# Nanobody substitutions against a TetR/AcrR family regulator

The target is a TetR/AcrR family transcriptional regulator from Bacillales.

Target sequence: MSLYEKLPSDFLIQFYYEVKKMISKGLVSKNMYYELGLIIASASRRGILMDKPKDFEQHIVHEVLMELSN

Starting nanobody, numbered sequentially along the chain: QVQLVESGGGLVQAGGSLRLSCAASGNIDSFRIMGWYRQTPGSQRELVATILASDFSPAGNTNYVDSVKGRFTISGDNAKNTVYLQMSSLKPEDTAVYYCNLLLVDYSGAGLYYYWGQGTQVTVSS

Predicted complex (target, then binder):
């Protein structure tokens, strides 16, 4: 069970907004997109909808390709 | 890398008090959620109390499991990178290993990280 499943919903939402703020400032990493996916999934299980950034899938595909080319 | 060290656990009679401390190593420009979780054998770790630690603003930025409301208080000290759990009116049901947790967004590295402490035993005798 991930840590995000244990957080109160309002704290999970605030953490999500902080991550979005970093993305809007161009502070982006593979780790951040992966963890954002886990946050969104945890929120969805509670009936809370969180928007994916437009480039979300692009970053996920890149991470998979980097693993394959390693 | 961040290390968390818990202290303050021990054996206490029902109705007594303990104060747990969790010191985090390092000064990181980050958004932080810190918290206390507890675990009994055969169970998962359960949230006890959590605090948004960006400025250690206690009012409106804390959360507690219902079973400890009014008895436990979470607080922080930014100068010491430390979070505290003041436990009062302790009950045998509060007996568990207590773990400190840190969830952070590292502005310099643009990453999300989480850390657990080693745990500190709290035992409440009837």

All structures and effects on binding described here are computational predictions, not measurements.

1. Tyr107Ala, in the binder's CDR3, is predicted to bind more weakly than the starting design, which remains the baseline. The tyrosine hydrogen-bonds to target Glu18 and rests against Met22. A methyl group cannot make that bond and offers little surface, which probably explains the loss, although the variant cannot be placed reliably on the target.

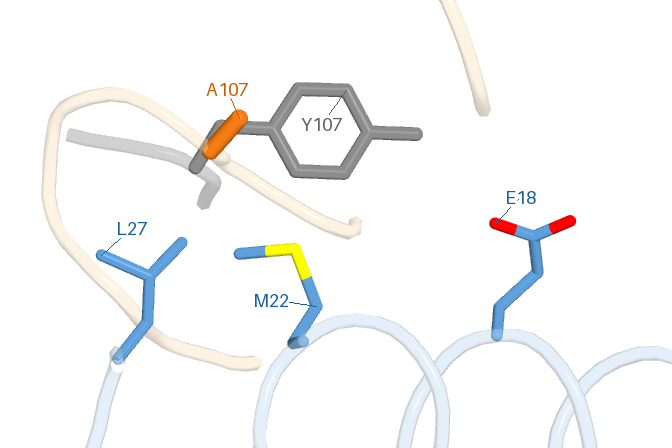
Tyr107Ala near target Glu18, Met22 and Leu27, with the old side chain in gray, the new one in orange and target residues in blue. Each close-up shows one of several predicted models, with close polar atoms joined by dashes; the discussion ignores those that don't recur across predictions.

2. Phe31His, in CDR1, gives a poorer predicted binder and is dropped. The phenylalanine lies against target Phe15 and Glu18. Histidine keeps a flat ring but is smaller and more polar, so it may cover Phe15 less well. Its own contacts are unknown because the modelled complex is uncertain.

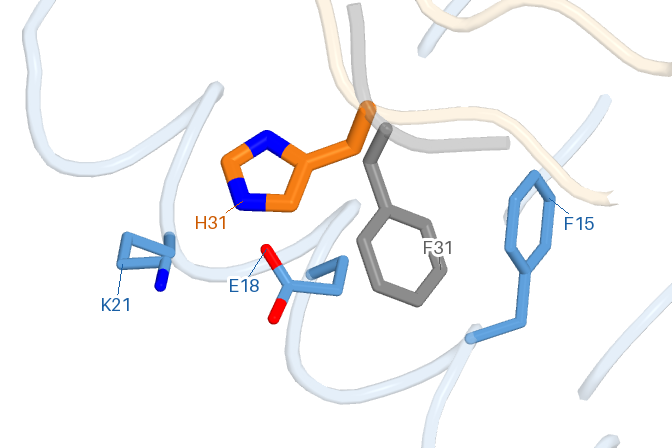
Phe31His beside target Phe15, Glu18 and Lys21.

3. Leu103Ser + Gly111Val + Leu112Ile, all in CDR3, is predicted to bind much more weakly and is not kept. In the baseline, Leu103 meets target Leu3, Tyr4 and Phe15, while Gly111 only grazes Ser29 and Asn31. Binder Leu112 contacts target Phe15, Val19 and Glu35, and its backbone hydrogen-bonds to Asn31. The candidate loses a hydrophobic side chain, restricts a flexible glycine and reshapes a leucine all at once. It has no dependable placement, and the loss cannot be assigned to any one substitution.

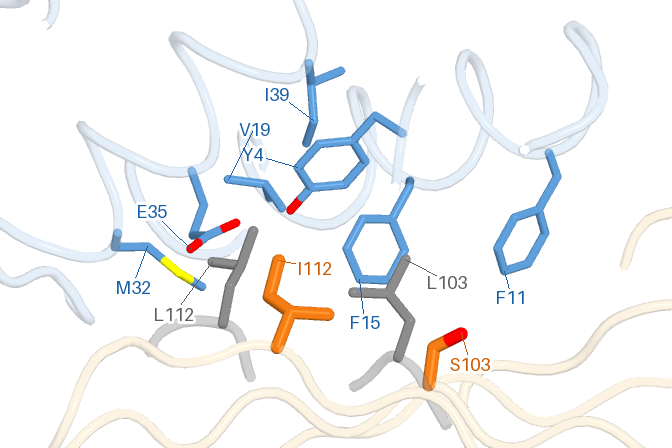
Leu103Ser and Leu112Ile among target Tyr4, Phe15, Val19, Met32 and Glu35.

4. With Leu112Ser alone, predicted binding is much weaker, so the baseline stands. Serine could in principle keep the backbone bond to target Asn31, but it cannot fill the space the leucine occupies against Phe15 and Val19. The model no longer settles on a binding arrangement, which suggests that this CDR3 position depends on nonpolar bulk.

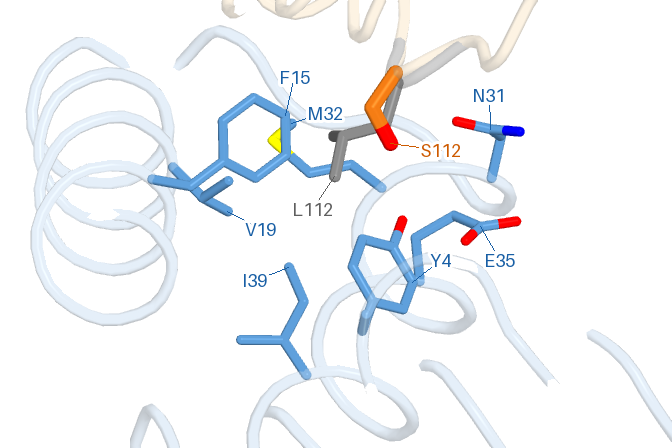
Leu112Ser laid onto the earlier design's pose, near target Phe15, Val19, Asn31 and Glu35.

5. Val105Ser, also in CDR3, makes a far poorer predicted binder and is set aside. The valine touches Phe15 and Met22, hydrophobic residues on the same face of a target helix. A small hydroxyl side chain would cover them poorly and be costly to bury. That is an inference from the baseline, since the variant's position is unresolved.

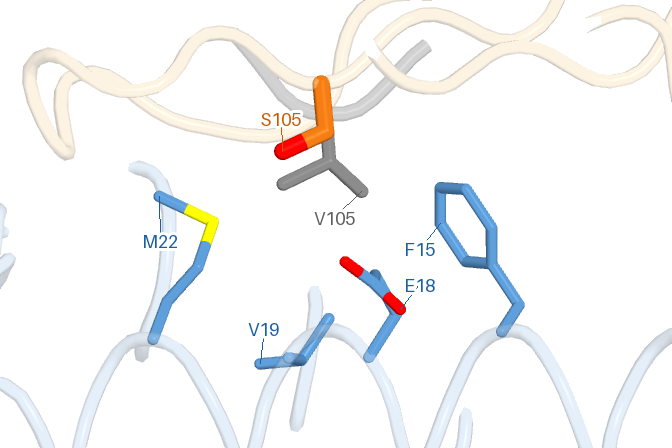
Val105Ser laid onto the earlier design's pose, facing target Phe15, Glu18, Val19 and Met22.

6. Leu103Ala is predicted to bind more weakly, and the leucine stays. It spans target Leu3, Tyr4 and Phe15, linking the N-terminal helix to the helix that follows. Alanine is nonpolar but probably too short to do the same, and the candidate does not dock convincingly.

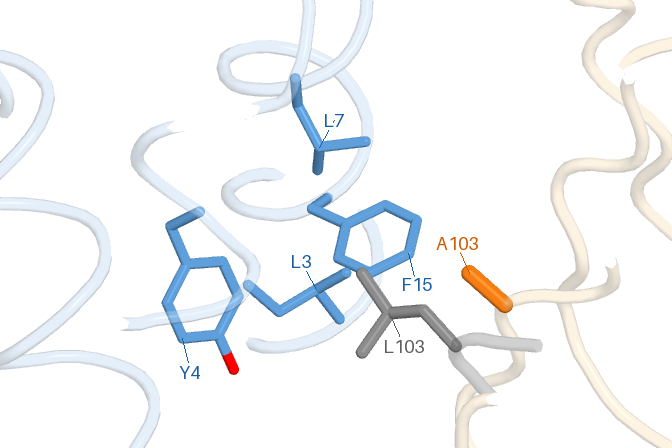
Leu103Ala with target Leu3, Tyr4, Leu7 and Phe15.

7. For Val105Tyr the prediction is much weaker binding, and the baseline is unchanged. No trustworthy complex shows where the ring would go, but it may be too large and rigid for the valine's place against target Phe15 and Met22. Like serine, it also brings a hydroxyl to a hydrophobic site.

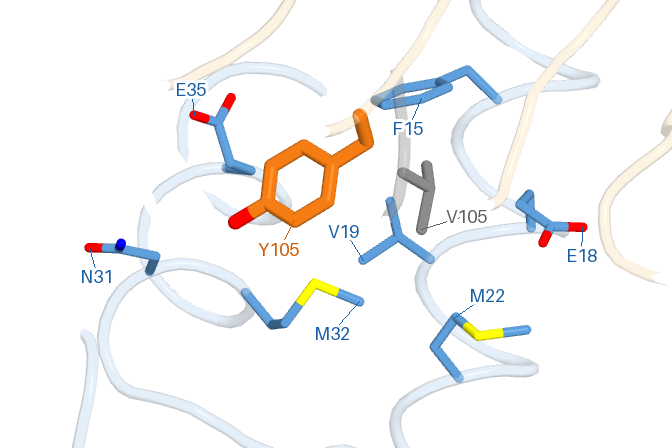
Val105Tyr amid target Phe15, Glu18, Val19, Met22 and Met32.

8. Val105Leu is predicted to bind more tightly and becomes the baseline. Leucine keeps the valine's contacts with target Phe15 and Met22 and extends to Glu18, Val19 and Met32. Taken with the serine and tyrosine results, this points to a hydrophobic hollow with room for a little more than valine, best filled by a medium-sized aliphatic side chain.

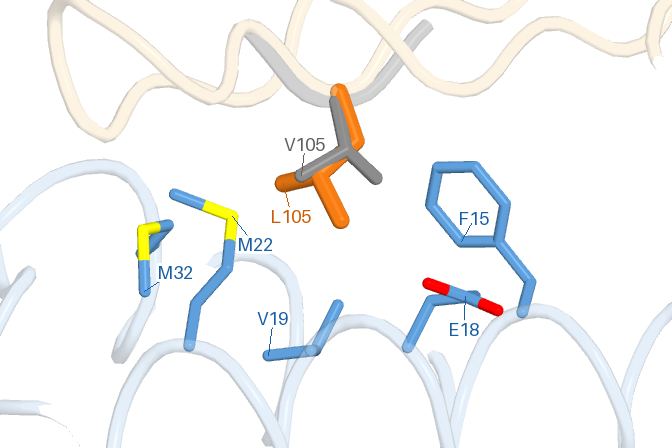
Val105Leu against target Phe15, Glu18, Val19, Met22 and Met32.

9. Ala110Pro, in CDR3, leaves predicted binding about the same and is not adopted. The alanine's backbone hydrogen-bonds to Ser29, in a target loop. Proline preserves that bond and adds contacts with target Leu27, Val28 and Met32. The extra contacts do not explain why nothing is gained.

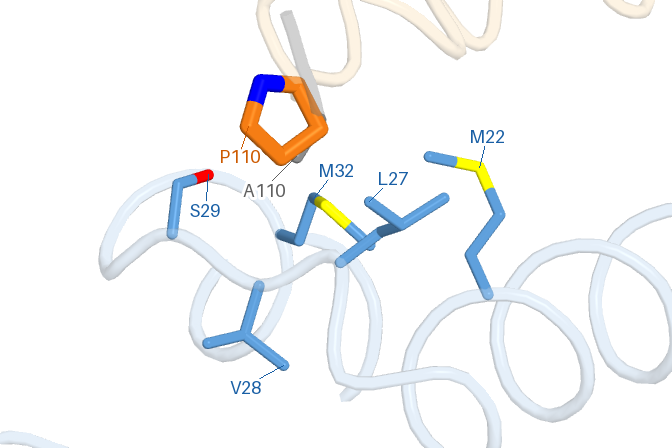
Ala110Pro next to target Leu27, Val28, Ser29 and Met32.

10. Ile51Asp + Leu105Val + Tyr107Asp is a far poorer predicted binder and is discarded. Ile51, in CDR2, only brushes target Phe11, but a charge there could disturb the nanobody's own packing. Returning to valine undoes the gain from candidate 8. Aspartate at binder position 107 removes the ring from target Met22 and would set a negative charge near Glu18. Any of these could contribute, and the complex is too uncertain to separate them.

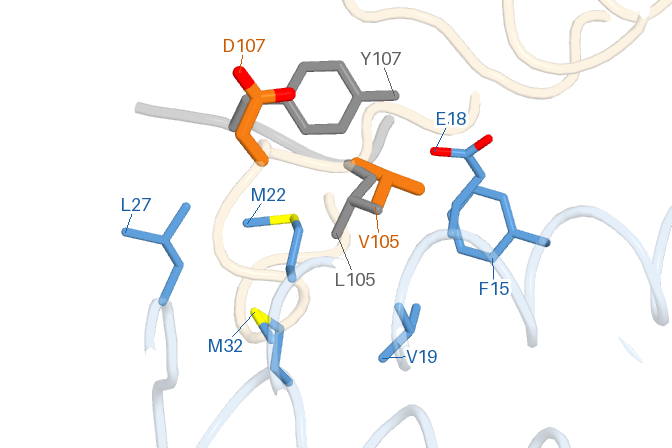
Leu105Val and Tyr107Asp laid onto the earlier design's pose, near target Phe15, Glu18, Val19 and Met22.

11. Tyr114Glu, late in CDR3, is predicted to bind more weakly, so the tyrosine is retained. Glutamate keeps the tyrosine's contact with target Leu3 and forms a salt bridge with Lys6, but the binder shifts. Its Leu103 now reaches target Leu7, and its Leu112 reaches target Leu3 and Tyr4. Meanwhile framework Tyr37 loses target Leu3 and Lys6, and framework Arg45 loses its backbone hydrogen bond to Lys6. The new ion pair apparently does not make up for the lost framework contacts.

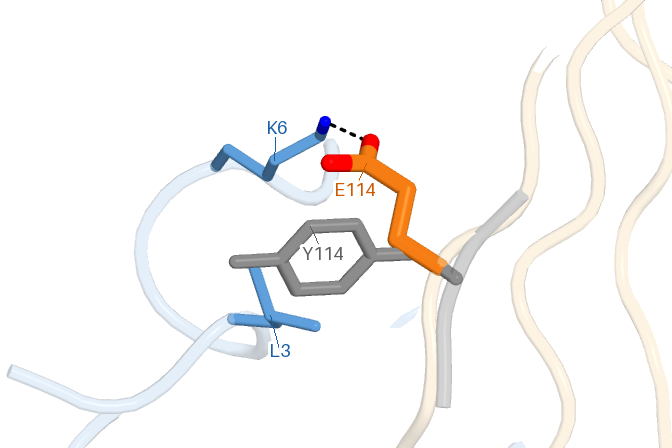
Tyr114Glu with target Leu3 and Lys6, the old binder laid onto the new pose.

12. Tyr107Ser yields a poorer predicted binder and is not carried forward. Serine has a hydroxyl, but the hydrogen bond to target Glu18 is gone, and the side chain only skims Met22 and Leu27. As with alanine, the likely problem is reach: the tyrosine ring covers Met22 while holding its hydroxyl out to the glutamate.

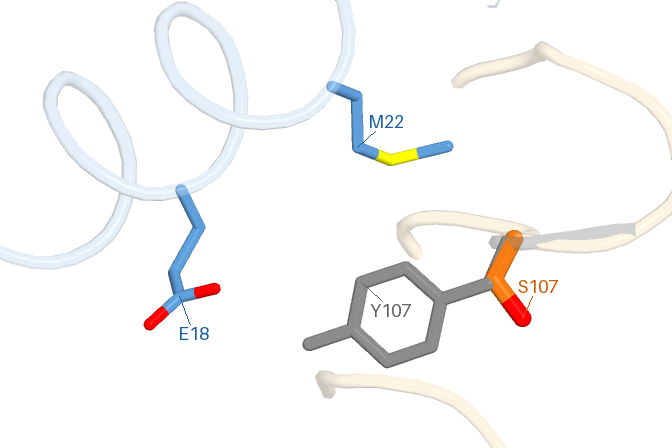
Tyr107Ser opposite target Glu18 and Met22.

13. Predicted binding is weaker with Tyr113Thr, in CDR3, and the baseline holds. The tyrosine makes only glancing contact with target Asn31, and threonine makes no consistent contact with the target. So small a difference hardly explains the result, though the ring may help support the loop's shape.

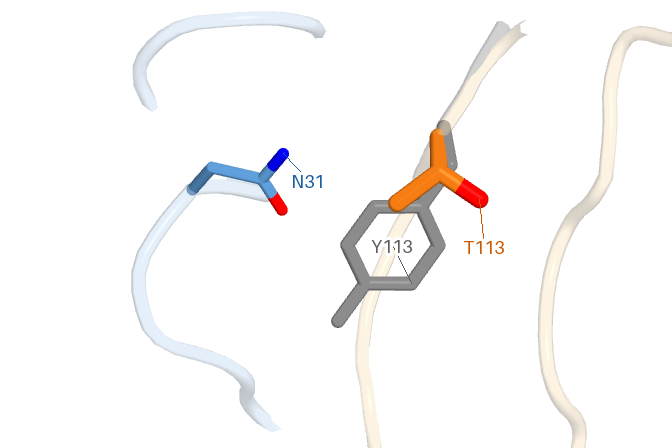
Tyr113Thr near target Asn31.

14. Ala53Tyr + Asp106Ser + Ala110Pro is predicted to bind more tightly, and all of these substitutions enter the baseline. Position 53, in CDR2, has no lasting target contact before or after, and position 106, in CDR3, stays at the fringe of target Met22. Pro110 keeps the backbone bond to target Ser29 and adds contacts with Leu27 and Val28. Elsewhere, binder Leu52 gains target Phe15 and binder Asn63 gains Phe11, while binder Leu47 loses Pro8. Proline alone made no appreciable difference, so the gain seems to need at least one of the other substitutions, though the contacts do not say which.

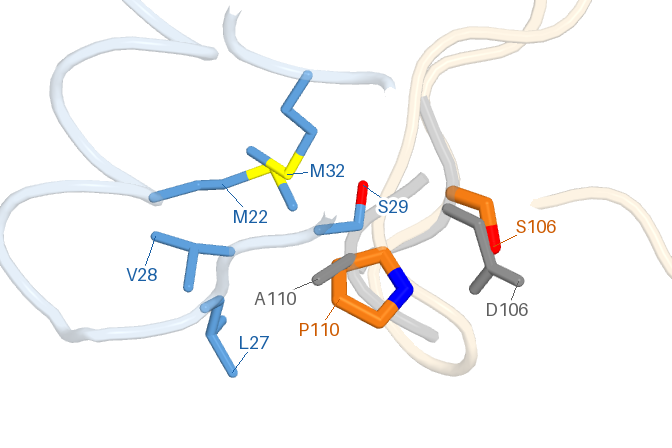
Ala110Pro and Asp106Ser beside target Met22, Leu27, Val28, Ser29 and Met32.

15. Ser54Lys + Pro58Asp, both in CDR2, gives a better predicted binder and takes over as the baseline. Ser54 has only marginal contact with target Gln14, whereas the longer lysine hydrogen-bonds to it. Position 58 does not consistently touch the target as either residue. The new bond is a plausible reason for the gain, but replacing proline could also relax the loop, and neither substitution is tested alone.

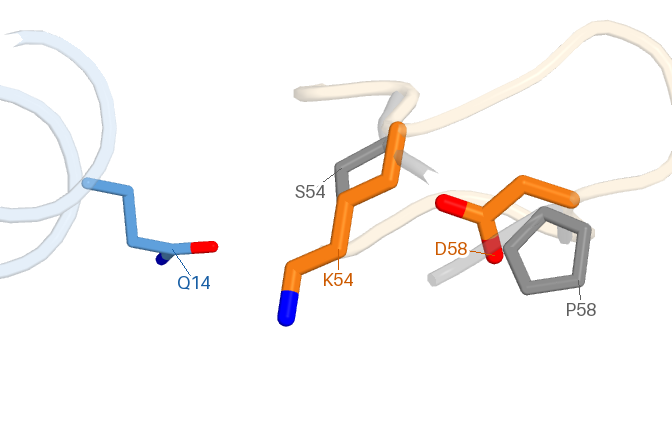
Ser54Lys and Pro58Asp, shown with target Gln14.

16. Leu112Ile, this time alone, is predicted to bind more tightly and is kept. Isoleucine retains the contacts with target Phe15, Val19 and Glu35 and the backbone bond to Asn31, and it adds Met32. Binder Thr50 also picks up target Pro8. Branching closer to the backbone seems to fit this site better while preserving the bulk that serine lacks. The loss in candidate 3 therefore probably comes from its other substitutions, although the baseline has changed since then.

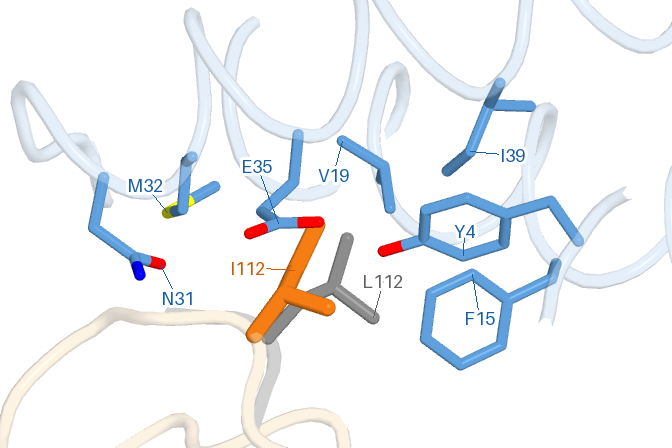
Leu112Ile surrounded by target Phe15, Val19, Asn31, Met32 and Glu35.

Candidate 16 is the best design overall, carrying Ala53Tyr + Ser54Lys + Pro58Asp + Val105Leu + Asp106Ser + Ala110Pro + Leu112Ile. It is predicted to bind much more tightly than the starting design, and its interface is modelled with confidence.

Final sequence: QVQLVESGGGLVQAGGSLRLSCAASGNIDSFRIMGWYRQTPGSQRELVATILYKDFSDAGNTNYVDSVKGRFTISGDNAKNTVYLQMSSLKPEDTAVYYCNLLLLSYSGPGIYYYWGQGTQVTVSS

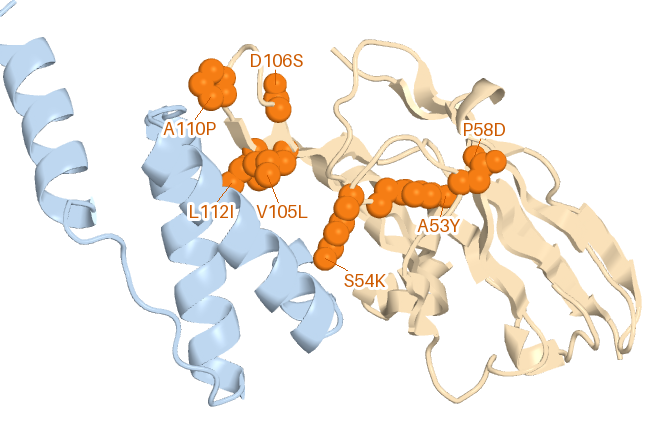
The final complex, with the target in pale blue, the binder in pale orange and side chains that differ from the start as orange spheres.

The predictions favor a binder that covers the target's hydrophobic helical face, around Phe15, Val19 and Met22, with well-fitted nonpolar side chains. On the binder, that means leucine at 103 and 105, isoleucine at 112 and phenylalanine at 31. Binder Ile33, Thr50 and Leu52 extend the coverage over target Phe11, although they are not varied here.

At the edges, the predictions favor side chains long enough to reach polar partners: binder Tyr107 to target Glu18 and, less certainly, binder Lys54 to target Gln14. Binder positions 110 and 112 supply backbone bonds to target Ser29 and Asn31, and proline is accommodated at 110. Binder Tyr113 is worth keeping despite its minimal contact, as is Tyr114, which joins the framework in holding the target's N-terminal helix.

The substitutions to avoid, by these predictions, are small or polar residues at the binder's hydrophobic positions, a ring as large as tyrosine at 105, a short side chain at 107, and a salt bridge to target Lys6 that comes at the cost of the framework contacts.